Mutating a minibinder against a Tdi1 domain protein

A lone tryptophan, with a leucine beside it, is the most distinctive residue of this site, which spans loops, strands and helices. The target is a T6SS immunity protein Tdi1 domain-containing protein from Flavobacteriaceae, possibly one domain of it, and the binder is a 90-residue minibinder.

Target sequence: MNIESFKNKYKNQKKLIDQKSAELTTPIKEINELFEQFGGFSFEKGIFRIHNFETSKKWTEIICETFPKYTNRIIVFGFDWIGRQYAKDINENFTYLFDIATGEDFILEQHISEFFNVDLIEYADETLDITGFKSWNSKNIELKFNEVVAYKVPLWLGGKDDPSNYEIFDAEVNWEINRQLMNK

Starting binder: MLSSSSSEYNPWSERERELLLRAYEKLRDLAKVLKEIVSDDGEVYEFEVHVKDEETGDELTLRFRHYRDKERNRAHLEMLEIEFVDGDEE

The predicted pose of the binder on its target:
Amino acid sequence: MNIESFKNKYKNQKKLIDQKSAELTTPIKEINELFEQFGGFSFEKGIFRIHNFETSKKWTEIICETFPKYTNRIIVFGFDWIGRQYAKDINENFTYLFDIATGEDFILEQHISEFFNVDLIEYADETLDITGFKSWNSKNIELKFNEVVAYKVPLWLGGKDDPSNYEIFDAEVNWEINRQLMNK
Amino acid sequence: MLSSSSSEYNPWSERERELLLRAYEKLRDLAKVLKEIVSDDGEVYEFEVHVKDEETGDELTLRFRHYRDKERNRAHLEMLEIEFVDGDEE
Repeated sequence: MNIESFKNKYKNQKKLIDQKSAELTTPIKEINELFEQFGGFSFEKGIFRIHNFETSKKWTEIICETFPKYTNRIIVFGFDWIGRQYAKDINENFTYLFDIATGEDFILEQHISEFFNVDLIEYADETLDITGFKSWNSKNIELKFNEVVAYKVPLWLGGKDDPSNYEIFDAEVNWEINRQLMNK
Repeated sequence: MLSSSSSEYNPWSERERELLLRAYEKLRDLAKVLKEIVSDDGEVYEFEVHVKDEETGDELTLRFRHYRDKERNRAHLEMLEIEFVDGDEE
């Protein structure tokens, strides 16, 4: 998969994690190529991160636990600084967006190559809220691979979508707490 | 952009949500500590968060298990139990 435009726009690139096993693959050729090149990378201090095969397997399970209708239908490939997870449909040319802060799932109706070459390029601010990241991150904190910015007071408990209500959390713990409490 | 949030994502009553906010604040603080003490040896920690509204007598208890799932290479924070006690019953 060719993502040269993405590489040219998101120049601050760091591999933050390695995987233990070399034997993992997905059923999606484009994702295998993506993970071979950028698995475990963080871009622009954590604005976007690309999973490796191990974290993709883990997060695919987490997403399918949260949204069971996607079981055996998706592979999670990346996530953004506010903790939204992105996945490709195994069979269809769809990219999905999953947002635990609202409990919502969205169809982006674009192939994964178009996600990287159009959404993250022409619509970068609409997609990733880069302006919001810069506004919040005045101290230029570099997010660890497993760190996301989430709400101190969740939206579903009346919190505001405003930088004063943002804090760094572990992505997995934040997801699990909200998943279990929102689904009572 | 599309806004699809709805009341179907909010199964809690107003009283339950008020207690959940207080519990969530405690859980958020605990999550930072739990992340630091997670062991790769598969150790299991069980804990609870208890909140009481002194004016109504309402109580909320959340019980959790924190462990590492070695088969999935995954750290788990699993809710074991959620219990509401309505102070108005007594």

All structures and binding effects here come from computation, not measurement. Each candidate mutates the best binder so far, called the current lead.

1. Does L27F reduce the binder's predicted affinity for the target? Prediction: Yes, it reduces it. Binder position 27, in the first helix, takes a bulkier, aromatic side chain. Neither version can be placed reliably on the target, so contacts cannot explain the drop. The starting binder remains the current lead.

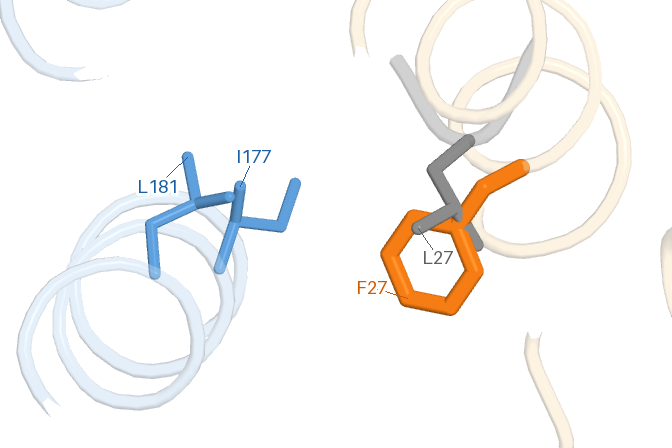
L27F is shown with the old side chain gray, the new one orange, and target Ile177 and Leu181 blue. Only one of the repeated predictions is pictured each time, with dashes for its possible hydrogen bonds; the description keeps to bonds found in a majority of the models.

2. What does E8L do to modelled binding? Prediction: It strengthens binding. With Glu8 in this loop, the binder has no dependable placement; with Leu8, it rests against target Gly103. Glycine leaves its backbone exposed, and that surface probably suits a nonpolar neighbour better than a charged one. E8L is carried forward.

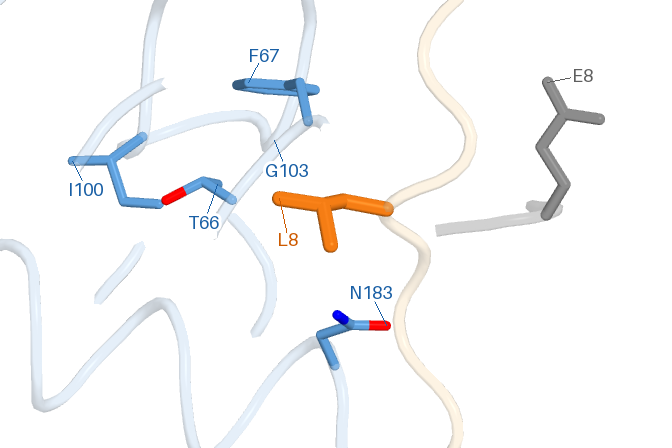
E8L is shown near target Thr66, Phe67 and Gly103, with the old binder laid onto the new pose.

3. For the S4E candidate, which way does computed binding move? Prediction: It stays about level. Binder Ser4, in the first strand, lies against target Phe106, whereas Glu4 only grazes target Lys69. Binder Leu2 also leaves Phe106, and binder Ser5 loses hydrogen bonds to target Lys69 and the Asp105 backbone. These contacts appear dispensable. The current lead stays.

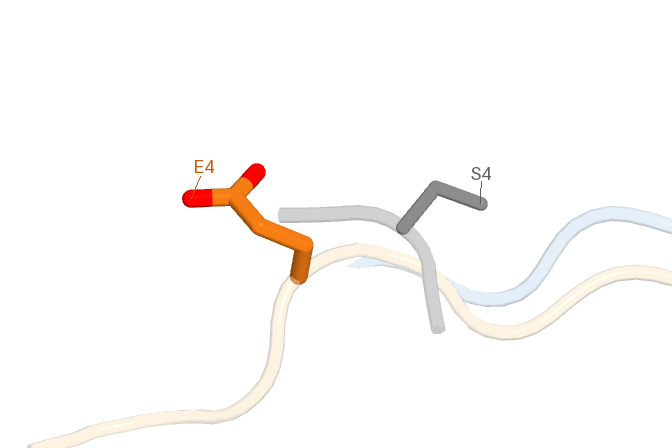
S4E is shown with the old binder laid onto the new pose and no target residue near enough to draw.

4. After L20F/A31V/F64W, how well is this binder expected to bind? Prediction: Probably far less well than before. In the binder's helix, Leu20 sits against target Trp156, Leu157 and Leu181, and Ala31 against target Val173. Binder Phe64, in the third strand, has no lasting contact. All three grow and the binder loses its defined placement, perhaps through crowding, though no single mutation can be blamed. The candidate is dropped.

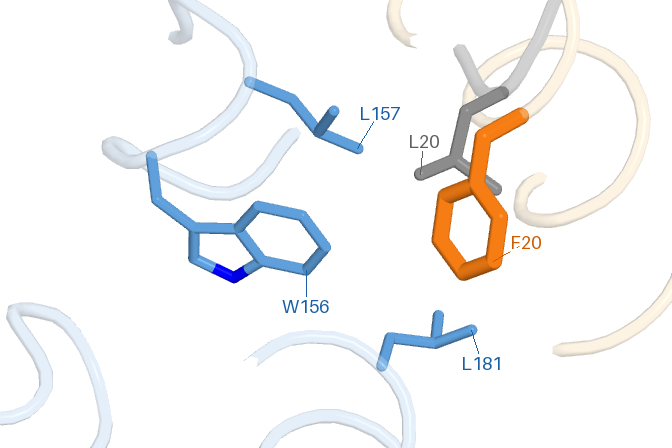
L20F is shown by target Trp156, Leu157 and Leu181, with the candidate laid onto the earlier pose.

5. Does L8K weaken or strengthen the binder's modelled grip? Prediction: It weakens it. Binder Leu8 covers target Gly103, but with lysine there, no reliable complex emerges. Both glutamate and lysine trail leucine, suggesting that this spot prefers a nonpolar side chain to either charge. Leu8 stays.

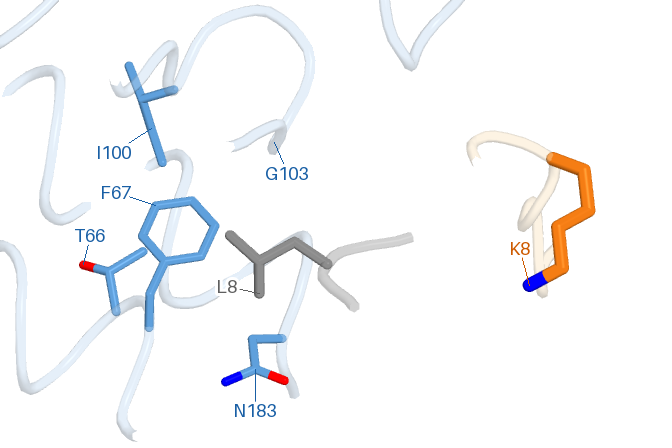
L8K is shown near target Thr66, Phe67 and Gly103, with the candidate laid onto the earlier pose.

6. Does L2S reduce predicted affinity? Prediction: No, it leaves it about as is. Leu2, near the binder's amino terminus, leans on target Phe106 and Leu108, while the small, polar serine finds no regular partner. Binder Ser5 loses a hydrogen bond to target Asp105, and binder Lys32 gains contact with target Phe169. The terminal packing seems to matter little. The current lead is unchanged.

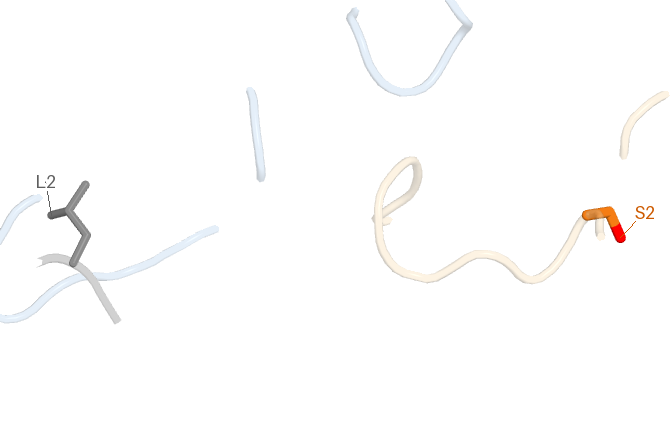
L2S is shown with the old binder laid onto the new pose and no target residue within drawing range.

7. What does L2I/Y24D/N73W do to computed binding? Prediction: It weakens binding greatly. The candidate has no trustworthy placement. In the current lead, helix residue Tyr24 nestles among target Pro154, Leu157, Ile177 and Leu181 and hydrogen-bonds to Asn178. Binder Leu2 meets target Phe106 and Leu108, while binder Asn73, in the fourth strand, skims target Lys58. A short, charged aspartate in the tyrosine's nonpolar niche is the likeliest cause, but it is not tested alone. None is kept.

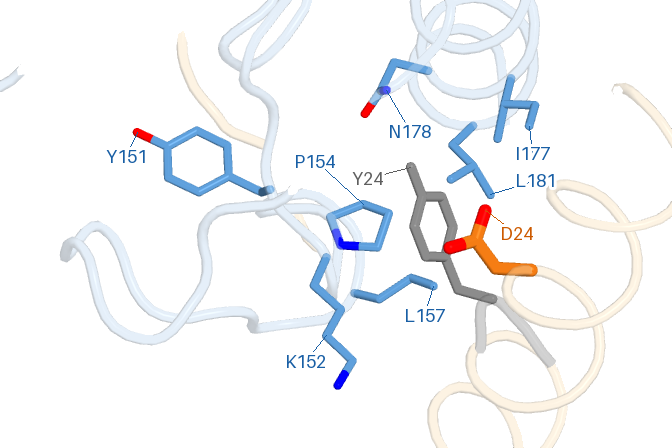
Y24D is shown among target Pro154, Leu157, Ile177, Asn178 and Leu181.

8. For the S5E candidate, which way does modelled binding move? Prediction: Neither way to any real degree. Binder Ser5 hydrogen-bonds to target Lys69 and Asp105, also pairing with the latter's backbone. Glu5 only brushes both, and binder Leu20 loses contact with target Leu181. The contacts do not explain why this costs so little. Ser5 stays.

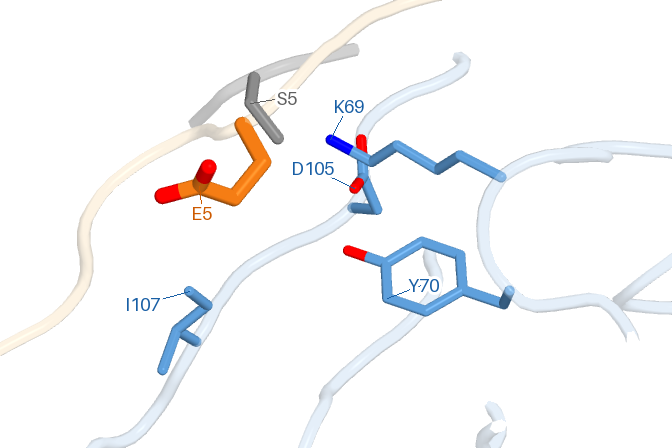
S5E is shown with target Lys69, Tyr70, Asp105 and Ile107.

9. After L21I, how well is this binder expected to bind? Prediction: Probably far better than before. On the binder's helix, Leu21 reaches only target Leu157, whereas Ile21 reaches Val153 too. Binder Lys32 also gains contact with target Phe169. Branching closer to the backbone may fit this nonpolar target loop more snugly. L21I joins the current lead.

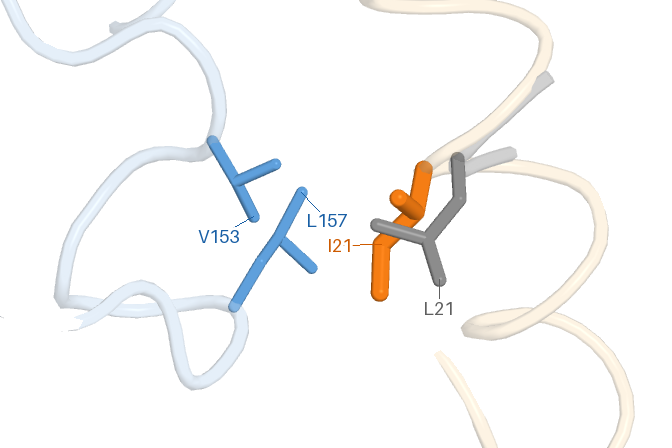
L21I is shown beside target Val153 and Leu157.

10. Does H76Y weaken or strengthen the predicted grip? Prediction: It strengthens it. In the binder's fourth strand, His76 grazes target Glu176; the longer Tyr76 also lightly meets target Glu65 and Arg179. Binder Arg28 trades contact with target Lys152 for a hydrogen bond to Asn174, and binder Asn73 gains a backbone hydrogen bond with target Lys58. The benefit may therefore be partly indirect. H76Y is kept.

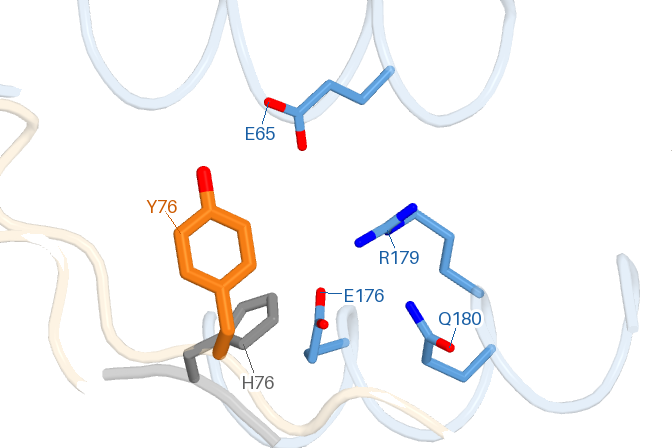
H76Y is shown with target Glu65, Glu176, Arg179 and Gln180.

11. Does P11D/L20P/Y76F reduce computed affinity? Prediction: Yes, it reduces it sharply. Binder loop residue Pro11 rests on target Met182 and Lys184, both of which Asp11 abandons. Binder Leu20 engages target Trp156, Leu157 and Leu181, but Pro20 merely skims Leu157. Binder Phe76 keeps only the faint contact with target Glu176. The binder shifts, and its Ser3 loses backbone pairing with target Ile107. Proline may disrupt the helix, although the three effects cannot be separated. The current lead stands.

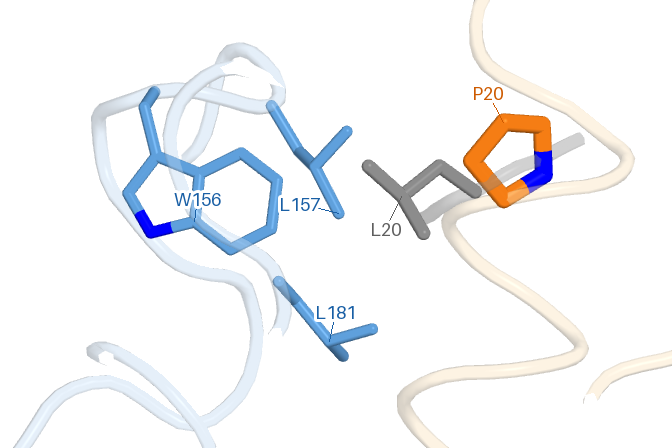
L20P is shown with target Trp156, Leu157 and Leu181.

12. What does R28Y/N73D/A75H do to modelled binding? Prediction: It strengthens binding. On the binder's helix, Arg28 forms a salt bridge with target Glu167, a hydrogen bond to Asn174 and a contact with Phe169. Tyr28 instead spreads over target Phe169, Val173 and Ile177 and hydrogen-bonds to the Asp170 backbone. Binder Asp73 adds a salt bridge to the existing backbone bond with target Lys58, while binder His75 keeps alanine's backbone bond with target Glu172. Broader packing and the new charge pair may both help, but neither is isolated. All three are carried forward.

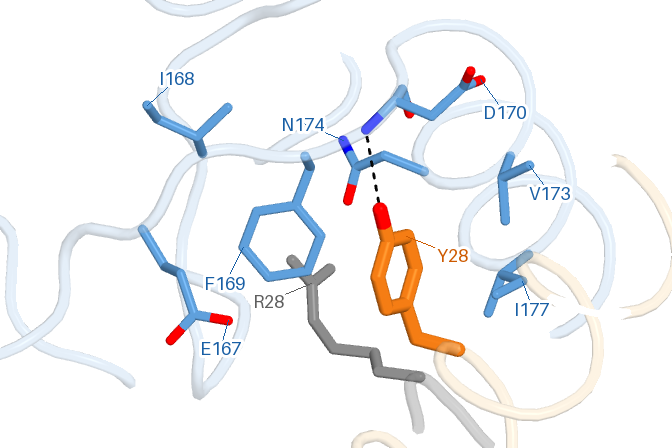
R28Y is shown with target Glu167, Phe169, Asp170, Val173 and Ile177.

13. For the S5K/Y76G/E78W candidate, which way does predicted binding move? Prediction: Steeply downward. Binder Ser5 now lies on target Phe106, whereas Lys5 lies on Glu104. In the binder's fourth strand, Gly76 gives up tyrosine's light contacts, and Trp78 loses glutamate's faint touch on target Gln180. Binder Tyr28 also loses target Val173 and the Asp170 backbone. A flexible glycine might loosen the strand, but any of the mutations could contribute. The candidate is set aside.

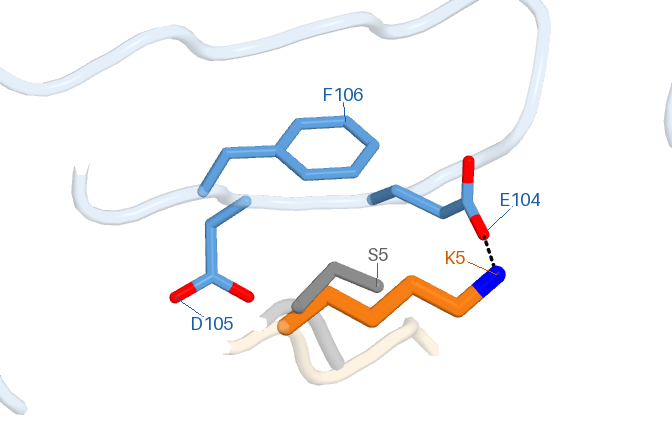
S5K is shown beside target Glu104, Asp105 and Phe106.

14. After E25K, how well is this binder expected to bind? Prediction: Probably about as well as before. Glu25, on the binder's helix, has no consistent target partner, while Lys25 forms a salt bridge with target Glu167. Binder Met79 gains contact with target Leu181, but binder Glu16 loses its bridge to target Lys184, so the changes may cancel. E25K is not adopted.

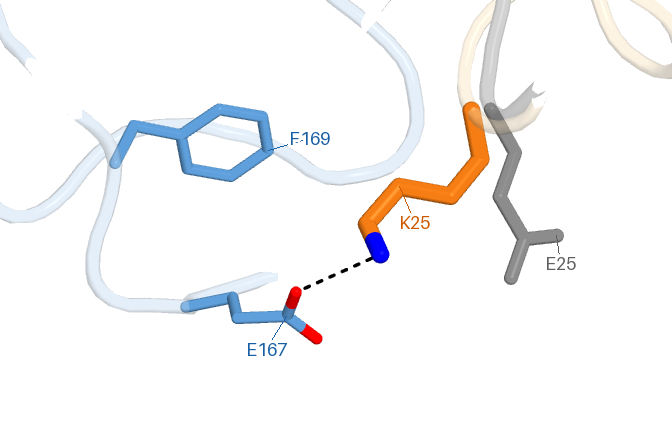
E25K is shown near target Glu167 and Phe169.

15. Does W12R weaken or strengthen the computed grip? Prediction: It weakens it severely. Binder loop residue Trp12 presses against target Trp156, Leu181 and Lys184 and hydrogen-bonds to the Leu181 backbone. Arg12 holds none of these. The binder repositions, and its first strand loses backbone pairing with target Asp105 and Ile107. The broad indole ring probably anchors the loop as a flexible, charged side chain cannot. Trp12 stays.

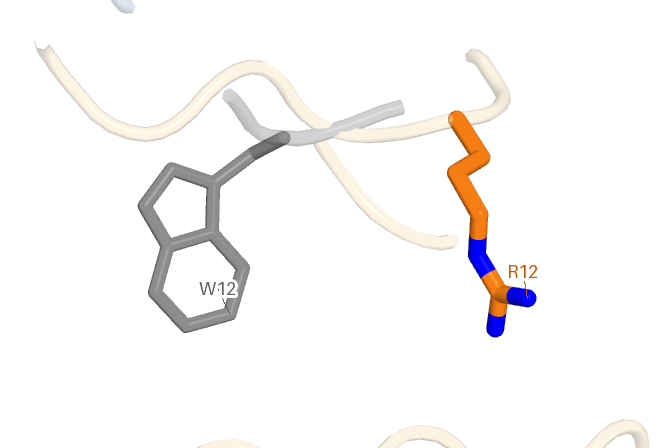
W12R is shown with the old binder laid onto the new pose and no target residue close enough to draw.

The best design overall is candidate 12, carrying E8L/L21I/R28Y/N73D/A75H/H76Y. It is predicted to bind far better than the starting binder, with a confidently modelled interface.

Final binder: MLSSSSSLYNPWSERERELLIRAYEKLYDLAKVLKEIVSDDGEVYEFEVHVKDEETGDELTLRFRHYRDKERDRHYLEMLEIEFVDGDEE

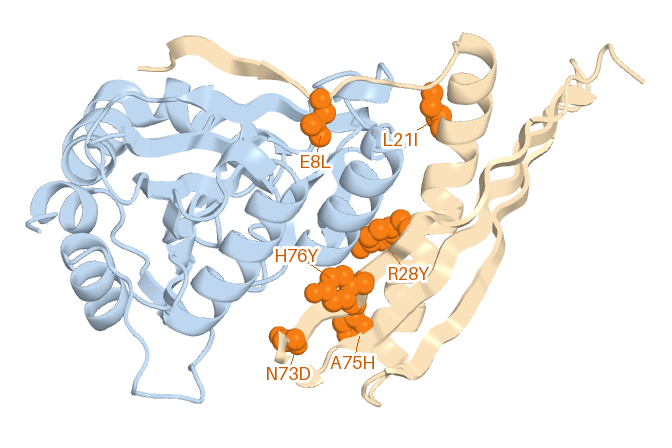
The final complex is shown with the target pale blue, the binder pale orange and the side chains that differ from the start as orange spheres.

The predictions favor a binder that covers the target's nonpolar surface around Trp156, Leu157, Ile177 and Leu181. Single mutations support tryptophan at binder position 12, isoleucine at 21, leucine at 8 against target Gly103, and tyrosine at 76 near a charged stretch of target helix. Contacts and combined mutations suggest, less firmly, leucine at binder position 20, tyrosines that both pack and hydrogen-bond at 24 and 28, and aspartate at 73 facing target Lys58.

Binder positions 2, 4, 5 and 25 tolerate the single polar substitutions tried, and an added salt bridge need not help. The predictions disfavor charge at 8, arginine at 12 and, without a structural explanation, phenylalanine at 27. On the evidence of combined mutations only, they also caution against proline or phenylalanine at 20, aspartate at 11 or 24, and glycine at 76.